Researcher: What is the target, and where does the antibody sit on it?

Modeller: It is a DUF1508 domain-containing protein from Bacteroidota. The site spans several beta strands and their adjoining loops, and the binder is an antibody Fv. Every structure and outcome discussed here is computed, not measured.

Researcher: The target sequence is: MAKFVISKRTNGEFQFSLKDDSGKILLGSEGYTTHAAVKNGVESVKKNALIEAHIEKKESSNGKFFFNVKASNGQVVATSHLHDTDAHRAEIIEAIKEAEHAPVEDETV

The starting design, numbered sequentially along each chain, is: VH: EVTLKESGPALVKPTQTLTLTCTFSGFSFTTSGLLVGWIRQPPGKALEWLANITSKDIKPYNPSLKNRLTISKDTSKNQVVLTMTNMDPVDTATYYCARITEEKLDVWGQGTMVTVSS VL: DIQMTQSPSSLSASVGDRVTITCLASEDIDDSLAWYQQKPGKAPKLLIYAADTLESGVPSRFSGSGSGTDYTLTISSLQPEDFATYYCQQVFRLPLTFGGGTKVEIK

Co-folded model of the target and the binder:
Amino acid sequence: MAKFVISKRTNGEFQFSLKDDSGKILLGSEGYTTHAAVKNGVESVKKNALIEAHIEKKESSNGKFFFNVKASNGQVVATSHLHDTDAHRAEIIEAIKEAEHAPVEDETV
Amino acid sequence: EVTLKESGPALVKPTQTLTLTCTFSGFSFTTSGLLVGWIRQPPGKALEWLANITSKDIKPYNPSLKNRLTISKDTSKNQVVLTMTNMDPVDTATYYCARITEEKLDVWGQGTMVTVSS
Amino acid sequence: DIQMTQSPSSLSASVGDRVTITCLASEDIDDSLAWYQQKPGKAPKLLIYAADTLESGVPSRFSGSGSGTDYTLTISSLQPEDFATYYCQQVFRLPLTFGGGTKVEIK
């Protein structure tokens, strides 16, 4: 079962990760200055991971594949790892749909 | 050239407060994404992170030491100050300051050895 | 807290040997791993960050690899100046944590 983990970055800002059942990170977030904001970010991923139009597929300058999960206002709320193939990226896009029901583990409390 | 240099007492008695100053040059806190932090190393043991401070005065502390640590900065003097209360012989270590980014601790001071002994 | 486990704790090697040091994180750290070299009486020196990126000025005989929880530092041909203690460190989340170190000694 996938889960969200809230933690603090090196600079003290909040972040979240979405992990699969083996503990592998599927999505990471940017830094948030408040605890309330990072919790809102988790809820945004839960909603937007199901919406194909909110999945922004991208390629890095080195030809690797990744994607962003975007909110309705166009803001990027989470980003995937770099993947070697389009097929592997597609597998992860499918896997993150489980985020809707994923529990949240908050390591900052 | 980027440098950091630790200063403070070499010898502290148990229960006293340690104050360490990191004086740096070749960068400033106005540079985006840079932090200064403190790390200690007891003789023959592993490194332990203590605290960071950002340009926006965000001050993360190691939770195992949170009640004993205070970090502050004086940007006009390019200084970061660490205060550690209630020193104990187990706190005997070399104390380093370092420049920190999201990915690395890229420049370290030479370290200052602090011995806590009666 | 993320535990960083290094192995071996020490090793003896000859000049010219290939040396491999491993670092195991207790959870996925998203390649947010650095390697440091420390000689006696000196501060640590950054070698590698982001798991596999060589810091400027570090000899190319040093390389890093790995992902997820498992990371490796490799010295392809050990030189006399490489006898030191090596530490891994995660920078993924607070508190920042270091491995216990690997002492590389001359045989």

The first round makes the replacement light D28->M. What happens?

Modeller: It is predicted to destabilize the complex greatly. In CDR-L1, light D28 rests against target I25 and hydrogen-bonds to its backbone. With methionine, no reliable binding pose emerges, perhaps because that side chain cannot supply the polar contact.

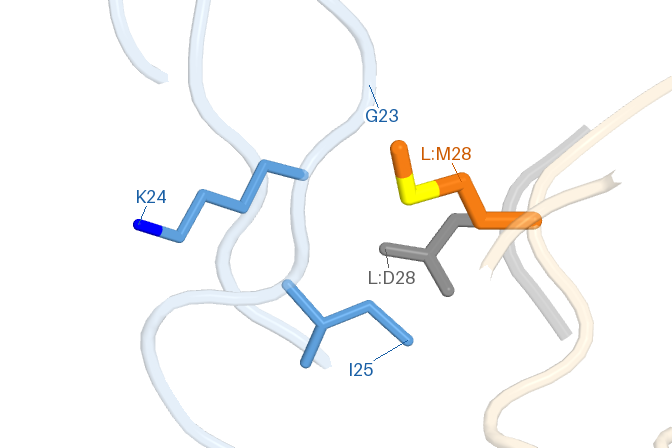
Light D28->M beside target G23, K24 and I25, with the old side chain gray, the new one orange and target residues blue. Only one of the repeated predictions is pictured each time, with dashes for its possible hydrogen bonds; the discussion ignores those that don't recur across predictions.

Researcher: What about heavy E102->A/light R93->Y?

Modeller: The calculation strongly disfavors the pair. Heavy E102 in CDR-H3 forms a salt bridge with target R9, while light R93 in CDR-L3 pairs with target E107 and touches S7. Both binder charges disappear and the antibody's placement becomes uncertain, but neither replacement can be blamed alone.

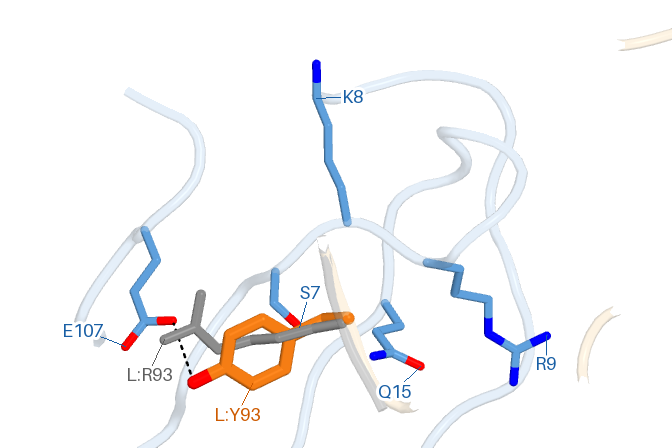
Light R93->Y near target S7, Q15 and E107.

Researcher: How does light D30->F/light L94->F fare?

Modeller: A large destabilization is predicted. Light D30 in CDR-L1 contacts target I25 and hydrogen-bonds to H81. Light L94 in CDR-L3 lies along target K8, R9 and T10, bonding backbone to backbone with K8. The variant has no dependable pose, so crowding by either ring is only a possibility.

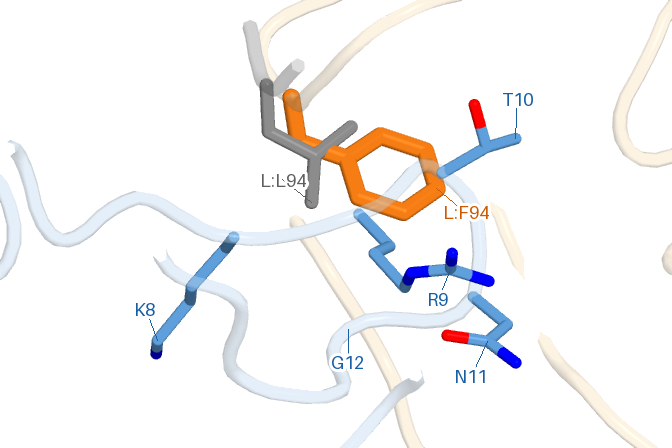
Light L94->F, overlaid on the earlier pose, near target K8, R9 and T10.

Researcher: And heavy L35->F/light R93->L?

Modeller: This is heavily disfavored too. Heavy L35 in CDR-H1 originally sits against target N11, and phenylalanine adds bulk there. Leucine at light 93 cannot keep the salt bridge to target E107. Either could matter, and the pose is too uncertain to tell.

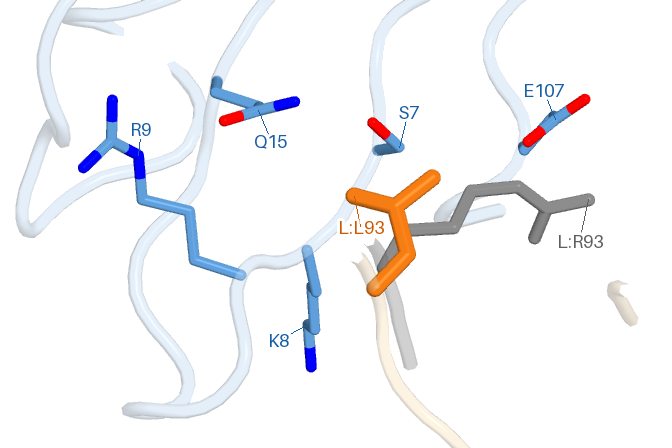
Light R93->L with target S7, Q15 and E107.

Researcher: What comes of the polar pair light R93->N/light L96->Q?

Modeller: It is predicted to destabilize the complex severely. Light L96 in CDR-L3 normally presses against target T10. The variant makes that side chain polar and removes the charge facing target E107. No trustworthy arrangement remains from which to read new contacts.

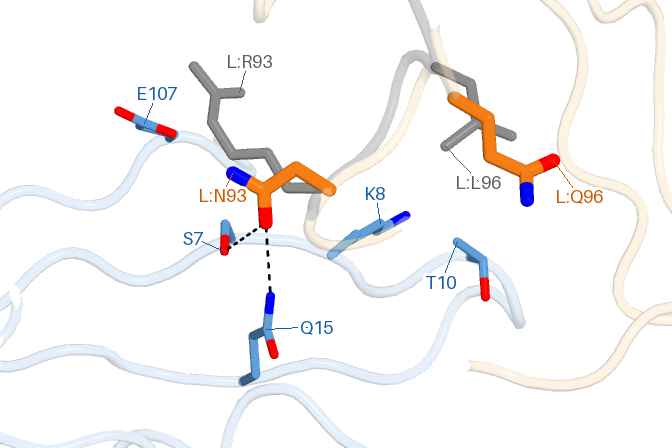
Light R93->N/light L96->Q near target S7, T10 and E107.

Researcher: Next is light D30->E/light L96->H.

Modeller: The calculation strongly disfavors it, so the starting design remains the current lead. The acid beside target H81 grows longer, and a polar ring replaces the leucine against target T10. The binding geometry is unresolved, leaving the cause open.

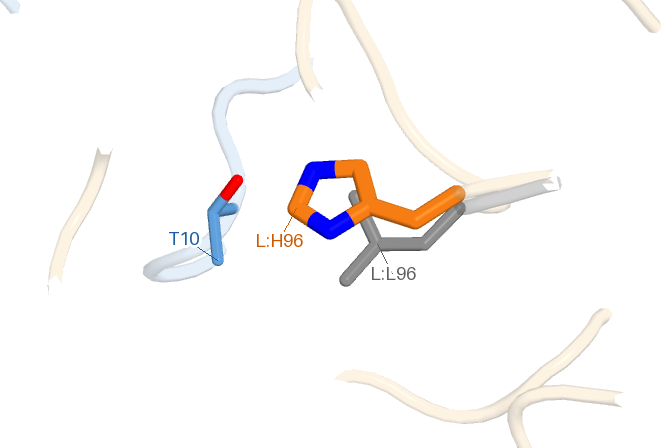
Light L96->H, superimposed on the earlier pose, beside target T10.

Researcher: What does light D30->F/light R93->K do?

Modeller: It is predicted to stabilize the complex and becomes the current lead. Light F30 gives up the hydrogen bond to target H81 but spreads across I25, L27, G28, S80 and H81. Light K93 preserves the contact with target S7 and the salt bridge to E107. Broader packing plausibly helps, although the replacements are not separated. It also casts suspicion on light L94->F in the earlier pairing.

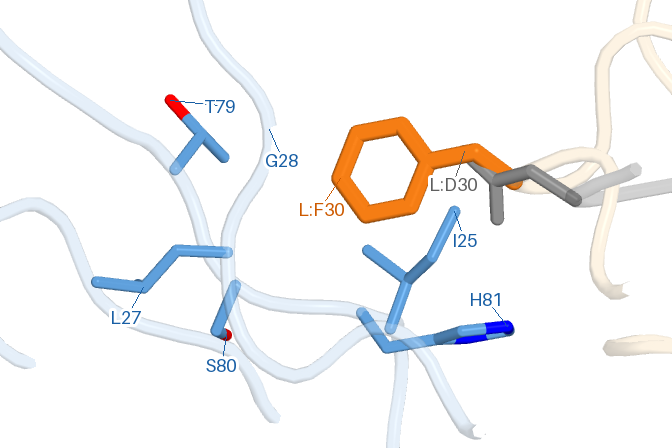
Light D30->F among target I25, L27, G28, S80 and H81.

Researcher: From that design, what about heavy E102->T?

Modeller: The calculation favors it, and it is carried forward. In this background, glutamate has a salt bridge to target R9 and a hydrogen bond to N11, whereas threonine simply nestles against N11. The bridge is therefore dispensable here, possibly because it poorly repays the cost of drawing charges away from water.

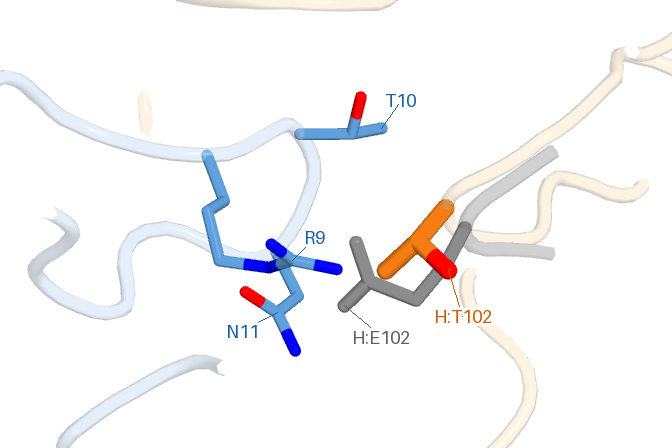
Heavy E102->T beside target R9, T10 and N11.

Researcher: How about light F92->L/light L96->Y?

Modeller: The predicted complex is much less stable. Light F92 in CDR-L3 covers target I25, and its backbone hydrogen-bonds to Q15. That side chain shrinks while the one facing target T10 grows. A poorer fit is plausible, but there is no credible pose to confirm it.

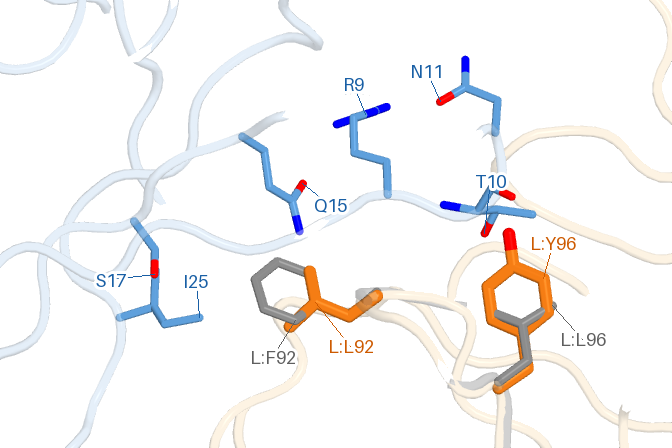
Light F92->L/light L96->Y, laid over the earlier pose, near target T10, Q15 and I25.

Researcher: What happens with heavy P60->N/heavy T101->L?

Modeller: They are strongly disfavored. Heavy P60 in CDR-H2 only grazes target T10, N11 and G12, and asparagine adds a hydrogen bond to the N11 backbone. Heavy T101 in CDR-H3 brushes target T10, while leucine finds no lasting contact. These small changes do not explain so large a setback.

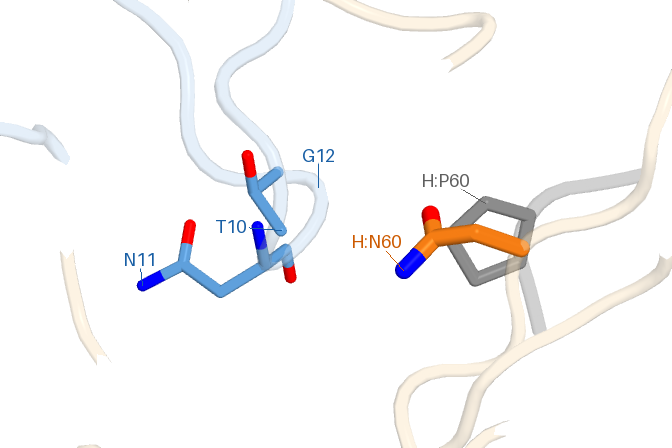
Heavy P60->N next to target T10, N11 and G12.

Researcher: And light D31->G/light K93->R?

Modeller: Together they are predicted to destabilize the complex sharply. Light D31 in CDR-L1 scarcely reaches target H81, light K93 pairs with target E107, and the variant cannot be placed reliably. Arginine makes that same bridge in the starting design, so a loop loosened by glycine is a reasonable but unproven explanation.

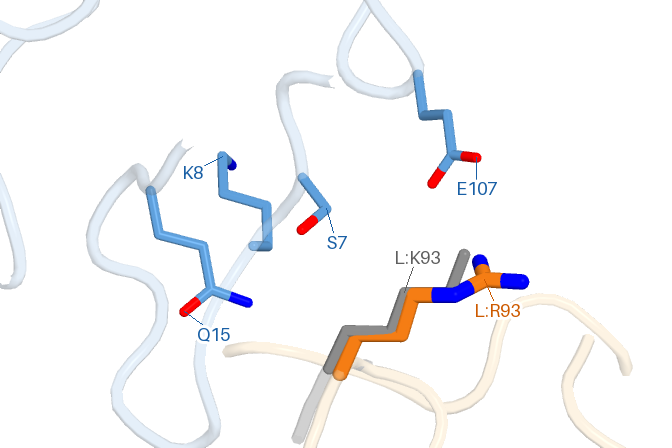
Light K93->R, overlaid on the earlier pose, near target S7 and E107.

Researcher: What does heavy T102->S do alone?

Modeller: Predicted stability is essentially unchanged, and the current lead keeps threonine. Serine loses the packing against target N11 and only skims R9 and T10, suggesting that threonine's methyl group contributes little.

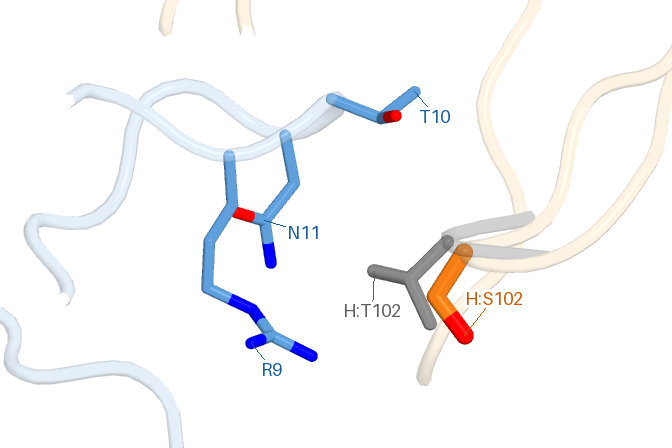
Heavy T102->S with target R9, T10 and N11.

Researcher: The next round is heavy I58->M/light F92->L.

Modeller: It is heavily disfavored by the calculation. Heavy I58 in CDR-H2 hardly meets target N11 and G12, while methionine settles against G12 and E13. Light L92 keeps the backbone hydrogen bond to target Q15 but loses I25. Both variants carrying this leucine fare badly, which suggests the ring matters, though neither isolates it.

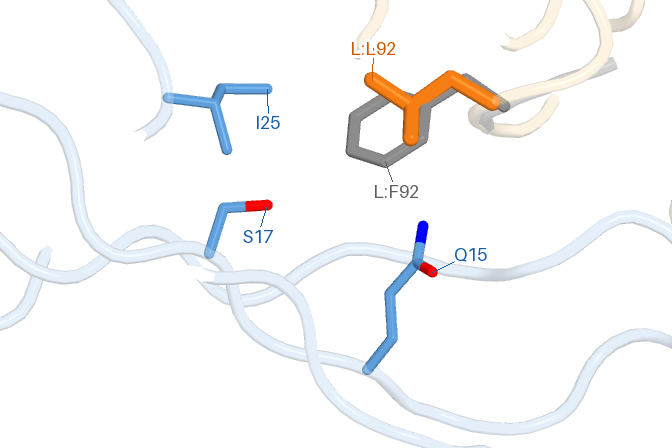
Light F92->L near target Q15, S17 and I25.

Researcher: What about heavy T102->R/light F30->Y?

Modeller: That combination is predicted to destabilize the complex. Heavy R102 loses the hold on target N11 and finds no steady partner. Light Y30 retains target I25, G28 and H81 and hydrogen-bonds to the backbones of G28 and T79, but loses S80. The new bonds apparently do not offset the costs of the pair.

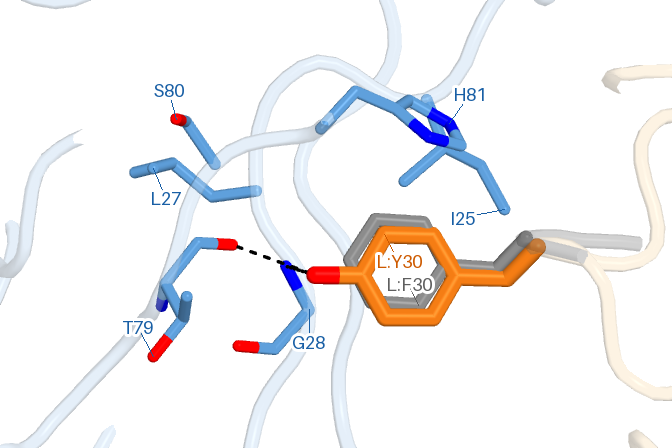
Light F30->Y among target I25, G28, T79, S80 and H81.

Researcher: How does light F30->M/light L96->D compare?

Modeller: The calculation disfavors it by a wide margin. Light M30 keeps target I25, G28 and H81 but not S80. Light D96 still touches target T10 and adds a hydrogen bond to it. Elsewhere, heavy T54 loses target N11 and light L94 loses its packing against target K8. Burying an acid may disturb this region, though the methionine could contribute.

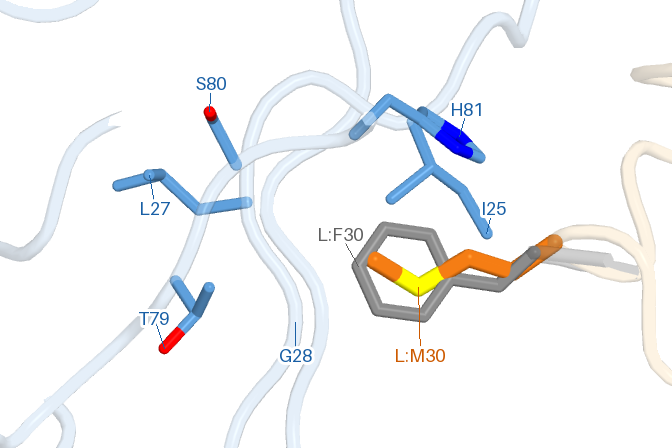
Light F30->M beside target I25, G28, S80 and H81.

Researcher: And light F30->H by itself?

Modeller: It is predicted to destabilize the complex greatly. Like phenylalanine, histidine contacts target I25, G28, S80 and H81, and it adds hydrogen bonds to the G28 and T79 backbones. The contacts alone do not account for the result. One inference is that this patch prefers a nonpolar ring, which is cheaper to remove from water.

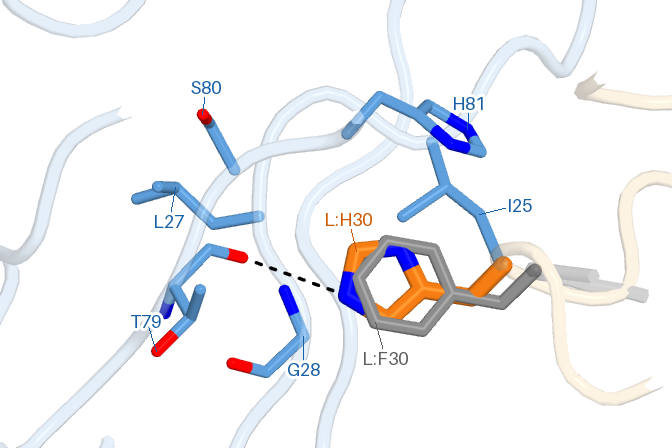
Light F30->H with target I25, G28, T79, S80 and H81.

Researcher: What follows from heavy P60->V/light D31->E?

Modeller: The pair is favored by the calculation, and both join the current lead. Heavy V60, like proline, makes only glancing contact with target T10 and G12. Light E31 hydrogen-bonds to target H81, which the shorter aspartate hardly reaches. That extra reach is a plausible reason, but valine may share the credit.

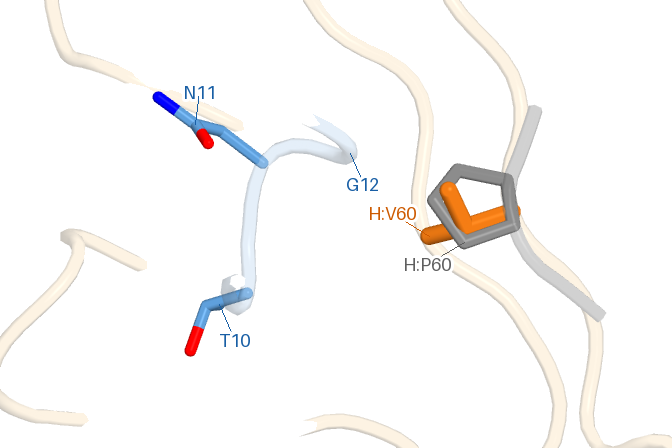
Heavy P60->V near target T10, N11 and G12.

Researcher: What about light E27->D/light D28->N?

Modeller: A large loss of stability is predicted. Light D27 in CDR-L1 keeps glutamate's salt bridge to target K19 and gains contact with I25. Light N28 still touches target I25 but loses the hydrogen bonds that aspartate makes here to the I25 backbone and H81. Meanwhile, light F30 trades target S80 for L27, light E31 loses its bond to target H81, and light F92 leaves target I25. These conservative replacements seem to shift the whole neighborhood.

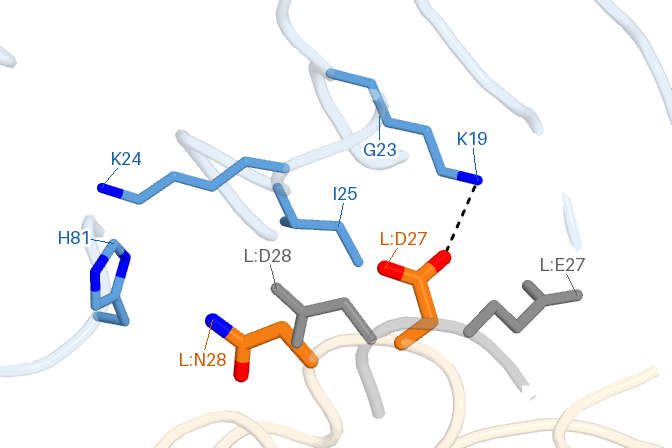
Light E27->D/light D28->N beside target K19, I25 and H81.

Researcher: Which design is best overall?

Modeller: The one combining heavy P60->V/heavy E102->T/light D30->F/light D31->E/light R93->K. It is strongly favored over the start, and its interface is predicted with confidence.

Its sequence is: VH: EVTLKESGPALVKPTQTLTLTCTFSGFSFTTSGLLVGWIRQPPGKALEWLANITSKDIKVYNPSLKNRLTISKDTSKNQVVLTMTNMDPVDTATYYCARITTEKLDVWGQGTMVTVSS VL: DIQMTQSPSSLSASVGDRVTITCLASEDIFESLAWYQQKPGKAPKLLIYAADTLESGVPSRFSGSGSGTDYTLTISSLQPEDFATYYCQQVFKLPLTFGGGTKVEIK

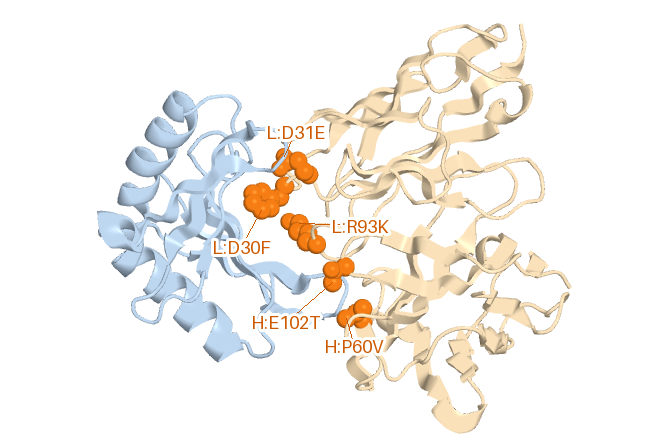
The whole final complex, with the target pale blue, the binder pale orange and side chains that differ from the start as orange spheres.

Researcher: So what does this target want from a binder?

Modeller: The predictions favor an interface carried mainly by the light chain. In CDR-L1, that means a nonpolar ring at light 30, lying across target I25, G28, S80 and H81. Acids surround it: light E27 pairs with target K19, light D28 bonds to the target I25 backbone and H81, and light E31 also reaches H81.

In CDR-L3, the backbones of light V91, F92 and L94 hydrogen-bond to target T10, Q15 and K8, respectively. The favored side chains are phenylalanine at light 92 against target I25, a positive charge at light 93 facing target E107, and leucines at light 94 and 96 around target T10, though this evidence comes from paired replacements. Heavy L35, N52 and T54 hold the target's T10 and N11 loop, and a small, neutral threonine or serine suits heavy 102.

The predictions argue most directly against methionine at light 28 and histidine at light 30. They also disfavor the combinations that remove the charge at light 93, shrink light 92, enlarge light 94, or put polar or bulky groups at light 96. An added hydrogen bond is no guarantee of predicted stability, since several disfavored variants gain one.